Mutating an antibody Fv against phosphoribosyl-ATP pyrophosphatase

The starting design is an antibody Fv that sits on a largely helical, acidic surface of phosphoribosyl-ATP pyrophosphatase from Sediminitomix flava. All structures and mutation effects here come from computational predictions, not measurements.

Target sequence: MMEKNFAFSAQEGFRGAILQNYKTKQLLGIIYIAIDSLEELTLGQDIPVSANEKGKLIKIHHHNSQDSILLEVDSTSESTFEKEVNEKAGFIDYLSEIIADRKKADPSSSYTSSLFAKGINKVAQKVGEEAVEIVIEAKDDNKDLFMGEAADLLYHYLVLLEAKDYKLHEVIEVLEARHK

Starting design: VH: QVQLVQSGAEVKKPGSSVKVSCKASGGFFSIKNISWVRQAPGQGLEWMGWINTNLGKTNYAQKFQGRVIITADESSNTAYMELNSLKSEDTAVYYCAKGPSVIGFGPKPIGGGYIYIWGQGTMVTVSS VL: DIVLTQTPLSLPVSLGDQASISCRSSQSLLHSDGNTYLHWYLQKPGQSPKLLIYKVSNRYSGVPDRFSGSGSGTDFTLKISRVEAEDLGVYFCSQSLQYGPITFGAGTKLELK

This is the structural model for those sequences.
């Protein structure tokens, strides 16, 4: 039985670019950019994401072999990939970067910045408070209240990691090692 | 279950102040989002202001700006509403009311959430 | 401030009737987060208000399914499919679109004919 091959060979004069949502990290699709246009990409530029949608270019990543490119864009466009490969879990990585920025910021500029200024004991206290609140909501039937407390717990957990100068991937590595 | 238990009824003279307490019980950290709402006899509901202890913020209705002070004591799990320069038109039942936790992490304002727990109310009567 | 206009202000009914209460907002209550921040409360005589419906159509825990909410944008409706004696009291719509101020409708008194 002959297998149908989808070979995305570089068309002469074009290079494939993978589009990624810069917040959710969802893969939005693939576009093909003329090589002449590729060299002129600038941050903040409008990039076509679909037939009717554009996104602002936020970041450019080059492949190690330099035969492809990854473009992070600010876009509201839906992905062209299957739902299973496009879950929004990558938003946690974006949120971790925002929290790191707020650690450096003026304490008056945000709740998170003020929380870092109050110190590790306050941050740890907030994690404990949210953990108790989610346990309380788990005993109730209101999904909206539960999800609010779950989001608060997750957020303060990420703040605690940053307060310790630890990264989320270090926790994931522990879980990964235990899976087997 | 979380309950909000308010201080007892008060009778005040015009020009004085009143401070109503609202103690949350049945939970460990339940004063995170407390509104104060009043109801004059035979009248509707009027929001006075709000405190969010996670945000460290208060917000007051324009009508009460400068006369109302809303505070919280996390160690006693108690919120307070103080209304100054009382007038006869301030005669009302005063409710504390809890909404869901609302912490904004982005640049855009978040929705305020609904109220799902009400205190029993505190009657404040202002008369000479 | 966002003004909420309830109609009617008084709604006489017989037990078993269907009842319908309207709430109109001076501006859209749709938030950029996709939620619509319109809620319904019932205040029975001598009691504190209690939450019935949050975010237009969601029944709070313990609220009978004879209560339903609907609407979008600026126009909202609370319906009671079959009024029971325990449903008598004053119904308030309320909005919480921004993080303050919260506003309320004037109330609708549901009472026996």
């Amino acid at each position: 039985m002959m297998e149908k091959n989808f070979a995305f060979s570089a068309q002469e004069g074009f290079r494939g670019a993978i589009l990624q949502n810069y917040k959710t990290k969802q893969l939005l699709g693939i576009i093909y950019i003329a090589i002449d246009s590729l060299e002129e990409l600038t941050l903040g530029q409008d990039i076509p994401v679909s037939a009717n949608e554009k996104g602002k270019l936020i970041k450019i990543h080059h492949h190690n072999s330099q035969d492809s490119i990854l473009l992070e864009v600010d876009s509201t466009s839906e992905s062209t990939f299957e739902k299973e490969v496009n879950e929004k879990a990558g938003f946690i990585d974006y949120l971790s970067e925002i929290i790191a920025d707020r650690k450096k910021a003026d304490p008056s500029s945000s709740y998170t910045s003020s929380l870092f200024a109050k110190g590790i004991n306050k941050v740890a206290q907030k994690v404990g408070e949210e953990a108790v609140e989610i346990v309380i909501e788990a005993k109730d039937d209101n999904k909206d209240l539960f999800m609010g407390e779950a989001a608060d717990l997750l957020y303060h957990y990420l703040v605690l990691l940053e307060a310790k100068d630890y990264k989320l991937h270090e926790v994931i590595e522990v879980l990964e090692a235990r899976h087997k | 279950q979380v309950q909000l238990v308010q201080s007892g009824a008060e009778v005040k003279k015009p020009g004085s102040s009143v401070k109503v307490s609202c103690k949350a019980s049945g939970g460990f950290f339940s004063i995170k989002n407390i509104s104060w709402v009043r109801q004059a006899p035979g009248q509707g509901l009027e929001w006075m202001g709000w405190i969010n202890t996670n945000l460290g913020k208060t917000n007051y209705a324009q009508k009460f700006q400068g006369r109302v002070i809303i505070t919280a004591d996390e160690s006693s799990n108690t919120a307070y509403m103080e209304l100054n320069s009382l007038k006869s038109e301030d005669t009302a039942v005063y409710y504390c009311a809890k909404g869901p936790s609302v912490i904004g992490f982005g640049p855009k304002p978040i929705g305020g959430g609904y109220i799902y727990i009400w205190g029993q109310g505190t009657m404040v009567t202002v008369s000479s | 401030d966002i003004v909420l206009t309830q109609t009617p202000l008084s709604l006489p009914v017989s037990l078993g009737d269907q009842a319908s209460i309207s709430c109109r907002s001076s501006q859209s209550l749709l938030h950029s987060d996709g939620n619509t921040y319109l809620h319904w409360y019932l205040q029975k005589p001598g009691q504190s208000p209690k939450l019935l419906i949050y975010k237009v159509s969601n029944r709070y825990s313990g609220v009978p399914d004879r209560f339903s909410g609907s609407g979008s944008g600026t126009d909202f409706t609370l319906k009671i499919s079959r009024v029971e004696a325990e449903d008598l009291g004053v119904y308030f719509c309320s909005q919480s679109l921004q993080y303050g101020p919260i506003t309320f409708g004037a109330g609708t008194k549901l009472e026996l004919k």

Antibody residues are marked HC (heavy chain) or LC (light chain) and numbered sequentially along each chain; unmarked residues belong to the target. CDR-H1 lies against the helix bearing E130 and E133, while CDR-H3 stretches from L145 to R102, Y111 and Y155. The light chain meets the region around N142 and D144. Each mutant is made from, and compared with, the best design so far, called the template.

Q: HC Y114 hydrogen-bonds to N142 and D144 and rests against L145, while LC Y54 hydrogen-bonds to N142 and touches D144. What happens with HC Y114D and LC Y54L together?

A: The pair is predicted to diminish binding greatly, and the mutant has no reliable pose. Removing two hydrogen-bonding rings and placing an acid near D144 could both hurt, but their effects cannot be separated.

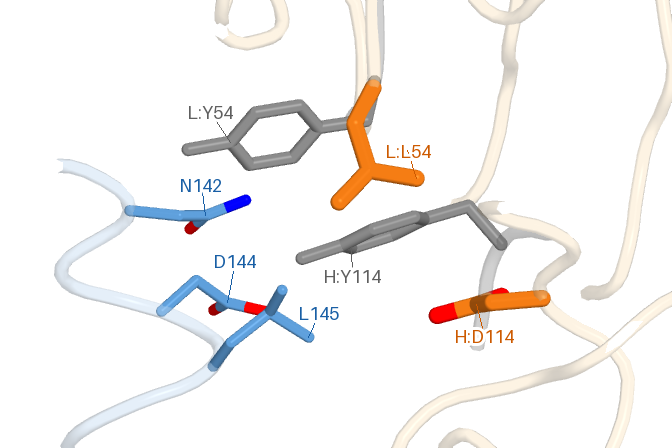
HC Y114D and LC Y54L are overlaid on the earlier pose near N142, D144 and L145, with old side chains gray, new ones orange and target residues blue. Throughout, dashed lines are the polar contacts of just the one model drawn; the discussion ignores those that don't recur across predictions.

Q: HC K32 forms salt bridges with E130 and E149 and lies against E133. How does HC K32D fare?

A: It is predicted to destabilize the complex severely, again leaving the pose uncertain. Among these glutamates, reversing the charge probably turns attraction into repulsion.

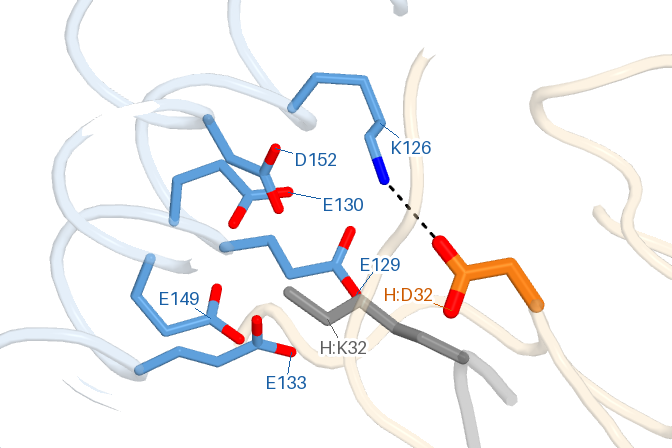
HC K32D is shown with target residues including E129, E130, E133 and E149.

Q: HC F29 rests on E133, and HC G104 has no consistent target contact. What follows from HC F29Y plus HC G104P?

A: Together they are predicted to boost binding, and this mutant becomes the template. The tyrosine touches E133 and I136, while the proline grazes Y111. Elsewhere, LC S61 gains a hydrogen bond to D141 and HC Y114 loses its bond to N142. Proline may stiffen CDR-H3, but this mutant cannot tell us which mutation matters.

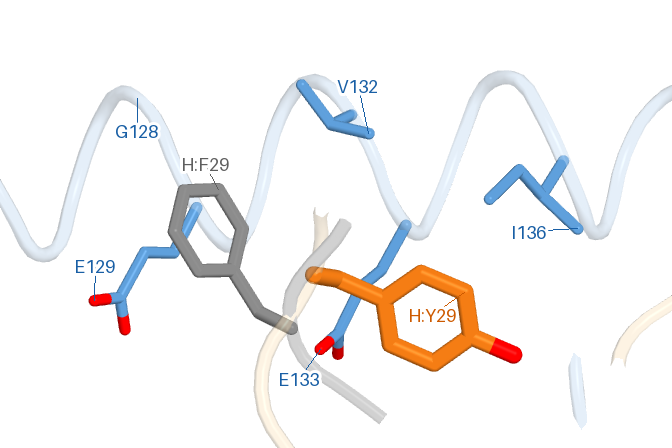
HC F29Y is shown near E129, V132, E133 and I136.

Q: LC Y60, in CDR-L2, leans against N142. What does LC Y60R do?

A: The prediction is diminished binding, so tyrosine stays. Arginine finds no lasting contact, suggesting that a positive charge gains little merely from being near an acidic surface.

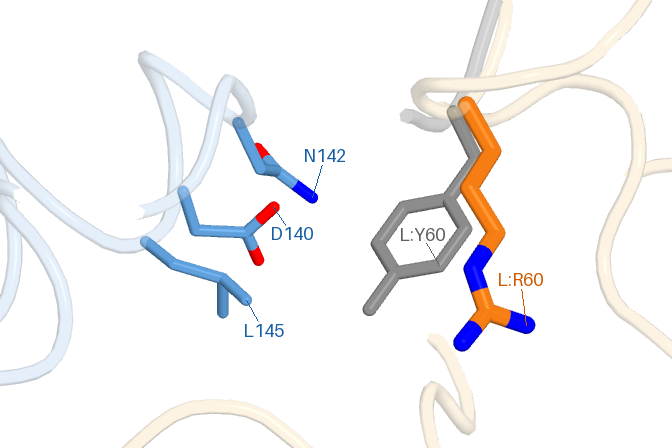
LC Y60R is shown with D140, N142 and L145.

Q: HC Y114 still hydrogen-bonds to D144 and packs against it and L145. What about HC Y114W?

A: This mutation is predicted to destabilize the complex and is dropped. Tryptophan keeps the L145 contact but loses both interactions with D144. The site appears to suit tyrosine's particular combination of ring and hydroxyl.

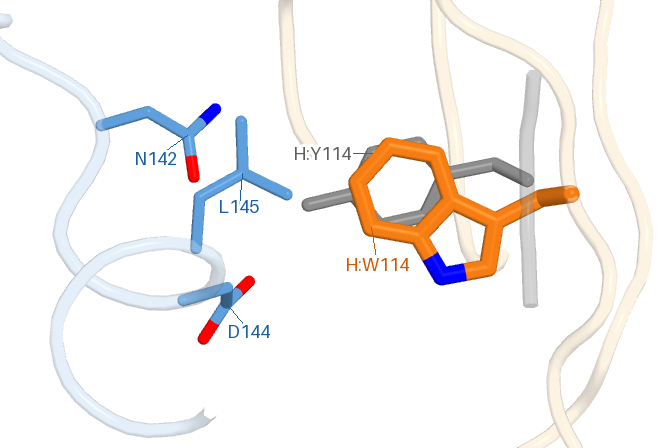
HC Y114W is shown beside N142, D144 and L145.

Q: HC G106, in CDR-H3, only brushes R102. What is the effect of HC G106F?

A: It is predicted to stabilize the complex and joins the template. The ring reaches L95 and I98, probably burying nonpolar surface that glycine cannot cover. CDR-H1 contacts also shift: HC Y29 trades E133 and I136 for E129, and HC K32 switches a salt bridge from E133 to E129, coming close to the positive K126.

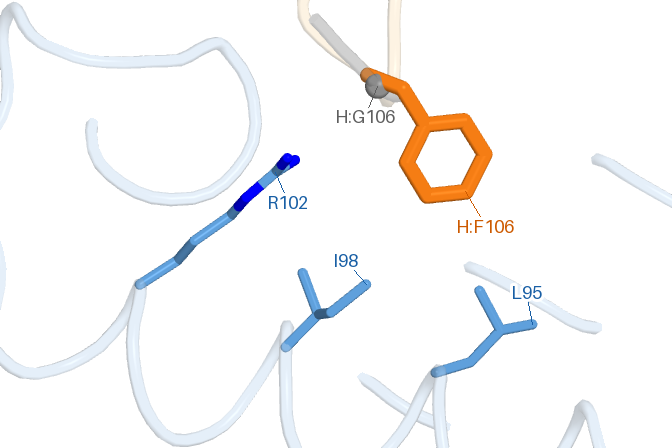
HC G106F is shown with L95, I98 and R102.

Q: In the same loop, HC I103 rests against Y111. How does HC I103Y compare?

A: A boost in binding is predicted, and the mutation is carried forward. Tyrosine retains Y111, extends to K126, E130, D152 and H156, and hydrogen-bonds to E130. HC P104 also settles against Y111. The larger ring likely fills space between helices while its hydroxyl suits the polar surroundings.

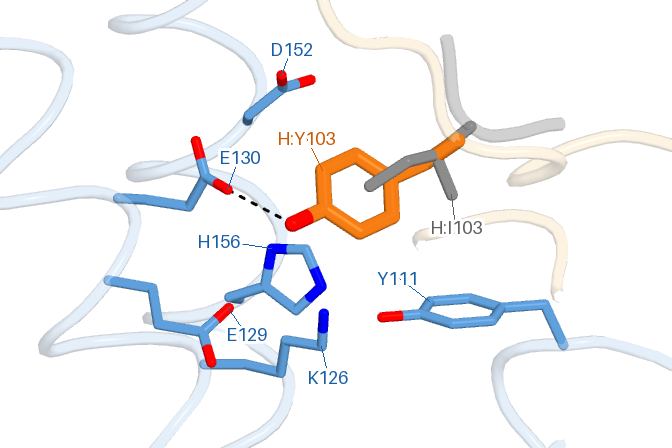
HC I103Y is shown among Y111, K126, E130, D152 and H156.

Q: HC F105 contacts Y111, D152, Y155 and H156, and makes a backbone hydrogen bond with R102. What happens with HC F105M?

A: Methionine is predicted to diminish binding, leaving the template unchanged. The backbone bond and the D152 and Y155 contacts survive, but those with Y111 and H156 disappear. A slender, flexible chain probably covers this aromatic patch less well than a flat ring.

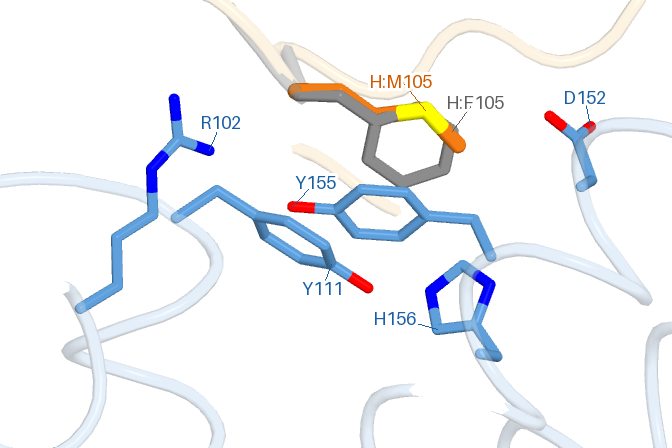
HC F105M is shown with R102, Y111, D152, Y155 and H156.

Q: HC S30, in CDR-H1, makes only glancing contact with E133. What does HC S30K bring?

A: Predicted binding is essentially unchanged, and serine stays. Lysine lies against E129, and HC K32 regains its E133 salt bridge. The new lysine forms no salt bridge of its own, which may be why the added contacts bring no clear benefit.

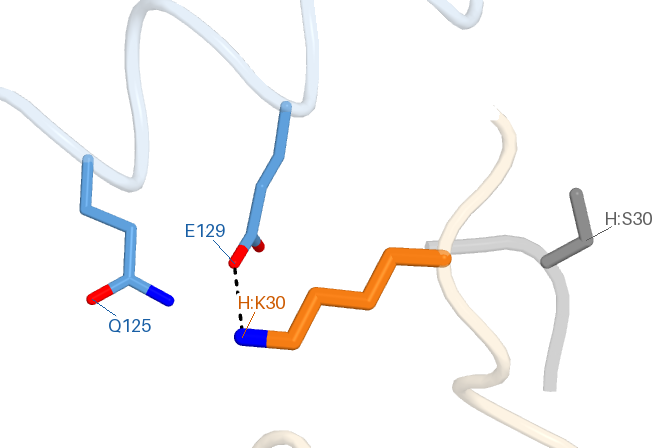
HC S30K is shown near Q125 and E129, with the old binder overlaid on the new pose.

Q: HC Y29 now rests on E129. How does HC Y29D fare?

A: The complex is predicted to be about as stable as before, so the template stands. Aspartate only skims E133 and I136. Tolerance of a small acid suggests that the ring contributes little here.

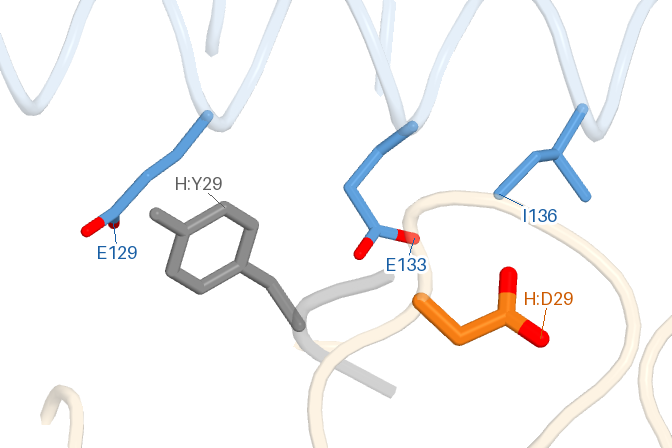
HC Y29D is shown with E129, E133 and I136.

Q: LC Y60 still leans against N142. What follows from LC Y60E?

A: Little change in binding is predicted, and the mutation is not kept. Glutamate hydrogen-bonds to N142, and LC K55 adds packing against D144. These contacts may offset the lost ring, or the position may matter little in this template.

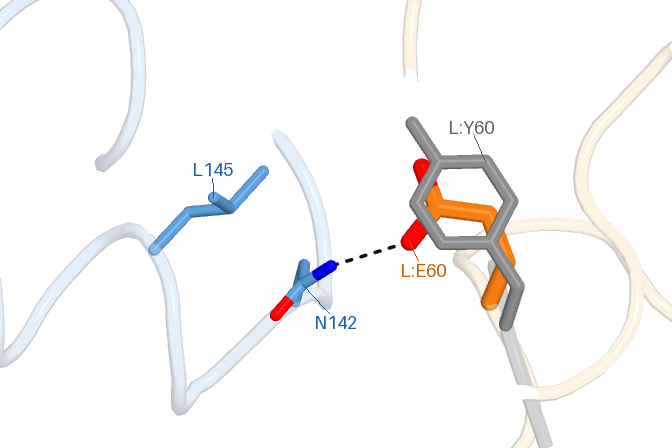
LC Y60E is shown beside N142 and L145.

Q: With LC Y60 on N142, what does LC Y60R do now that the template carries HC Y103 and HC F106?

A: This time predicted binding holds roughly level, and tyrosine is retained. Arginine again lacks a steady partner, so its contacts do not explain the difference from the earlier result. Perhaps the remodelled CDR-H3 makes this position less important.

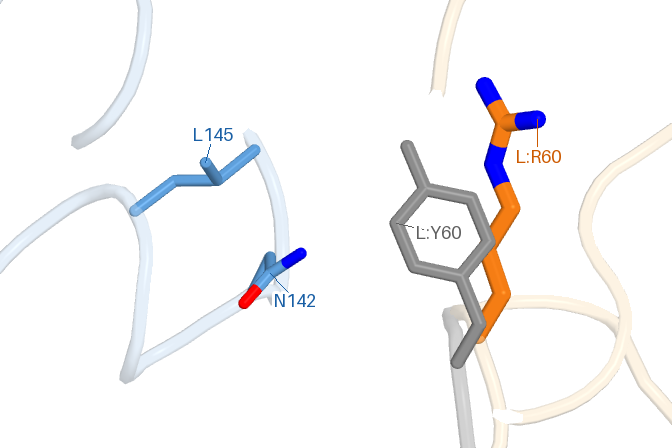
LC Y60R is shown with N142 and L145.

Q: HC Y29F restores the starting residue where tyrosine touches E129. What is the result?

A: Predicted stability hardly moves, and the template keeps its tyrosine. Phenylalanine lies against E133 and I136. The hydroxyl seems dispensable, hinting that HC G104P drove the earlier joint gain, although the template has changed since then.

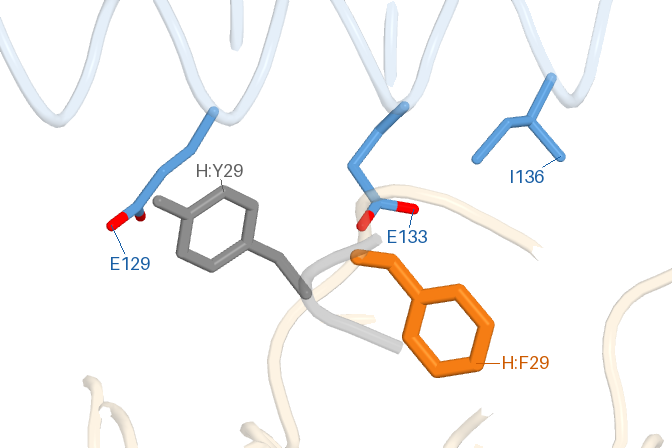
HC Y29F is shown near E129, E133 and I136.

Q: HC S30 grazes E133, and LC S61, in CDR-L2, hydrogen-bonds to D141. What about HC S30K with LC S61E?

A: The pair is predicted to leave binding much the same and is not adopted. Lysine again meets E129, while glutamate loses the hydrogen bond and touches D140, close to the negative charges of D140 and D141. Since HC S30K alone is neutral, this apparent repulsion seems to cost little, perhaps because the target loop is exposed to solvent.

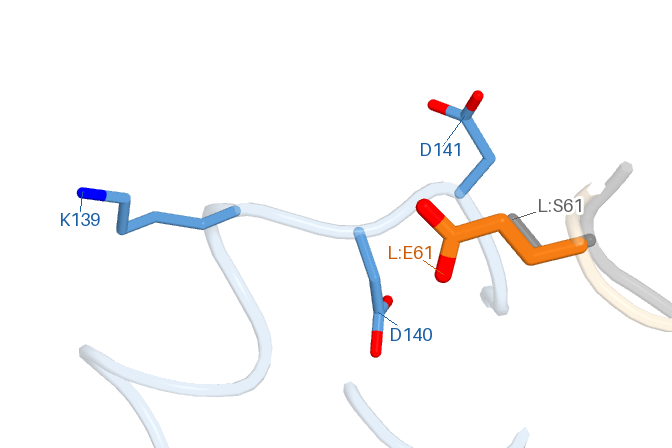
LC S61E is shown with K139, D140 and D141.

Q: HC F106 now lies against L95 and Y155. What does HC F106Y do?

A: It is predicted to destabilize the complex sharply, so phenylalanine stays. Tyrosine loses both contacts and merely brushes R102; new polar links from HC K32 and HC S101 to E133 do not compensate. The likely cause is that this nonpolar site cannot comfortably bury a hydroxyl.

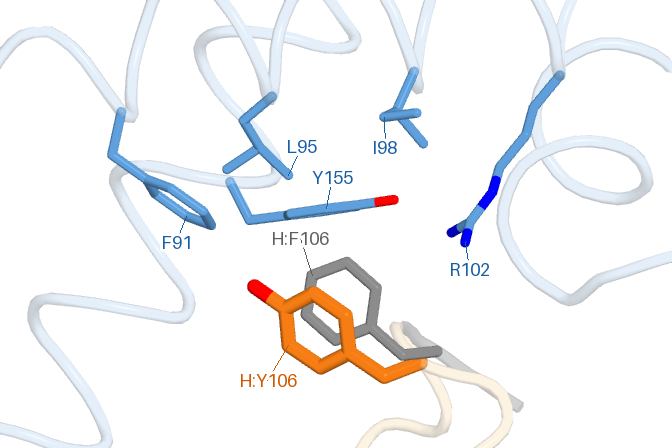
HC F106Y is shown among F91, L95, I98, R102 and Y155.

The best design overall carries HC F29Y, HC I103Y, HC G104P and HC G106F. Together they are predicted to boost binding greatly over the start, with moderate confidence in the modelled interface.

Final design: VH: QVQLVQSGAEVKKPGSSVKVSCKASGGFYSIKNISWVRQAPGQGLEWMGWINTNLGKTNYAQKFQGRVIITADESSNTAYMELNSLKSEDTAVYYCAKGPSVYPFFPKPIGGGYIYIWGQGTMVTVSS VL: DIVLTQTPLSLPVSLGDQASISCRSSQSLLHSDGNTYLHWYLQKPGQSPKLLIYKVSNRYSGVPDRFSGSGSGTDFTLKISRVEAEDLGVYFCSQSLQYGPITFGAGTKLELK

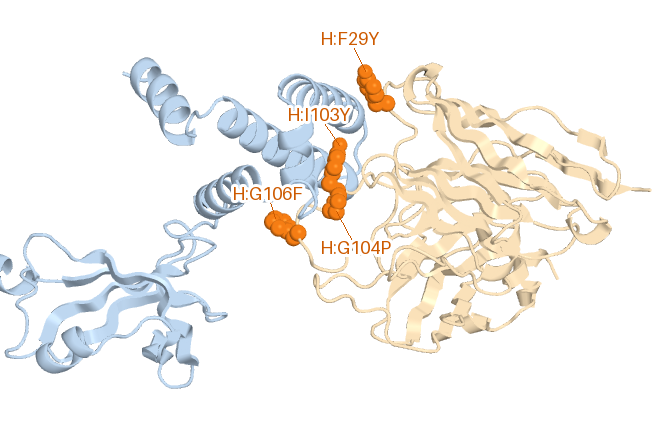
The final complex is shown with the target pale blue, the binder pale orange and side chains that differ from the start as orange spheres.

The predictions favor a CDR-H3 whose aromatic residues each match their surroundings: tyrosine at HC 103 to pack between helices and hydrogen-bond to E130, phenylalanine at HC 105 against Y111, Y155 and H156, and phenylalanine at HC 106 beside L95. Proline at HC 104 may support that arrangement. They also favor keeping lysine at HC 32 among the glutamates and tyrosine at HC 114 on D144 and L145. LC Y54 may matter too, though it is never mutated alone.

HC 29, HC 30 and LC 61 appear tolerant, and LC 60 is tolerant in the final template. The predictions argue against an acid at HC 32, methionine at HC 105, a hydroxyl on the HC 106 ring, tryptophan at HC 114, and removing the HC 114 and LC 54 tyrosines together.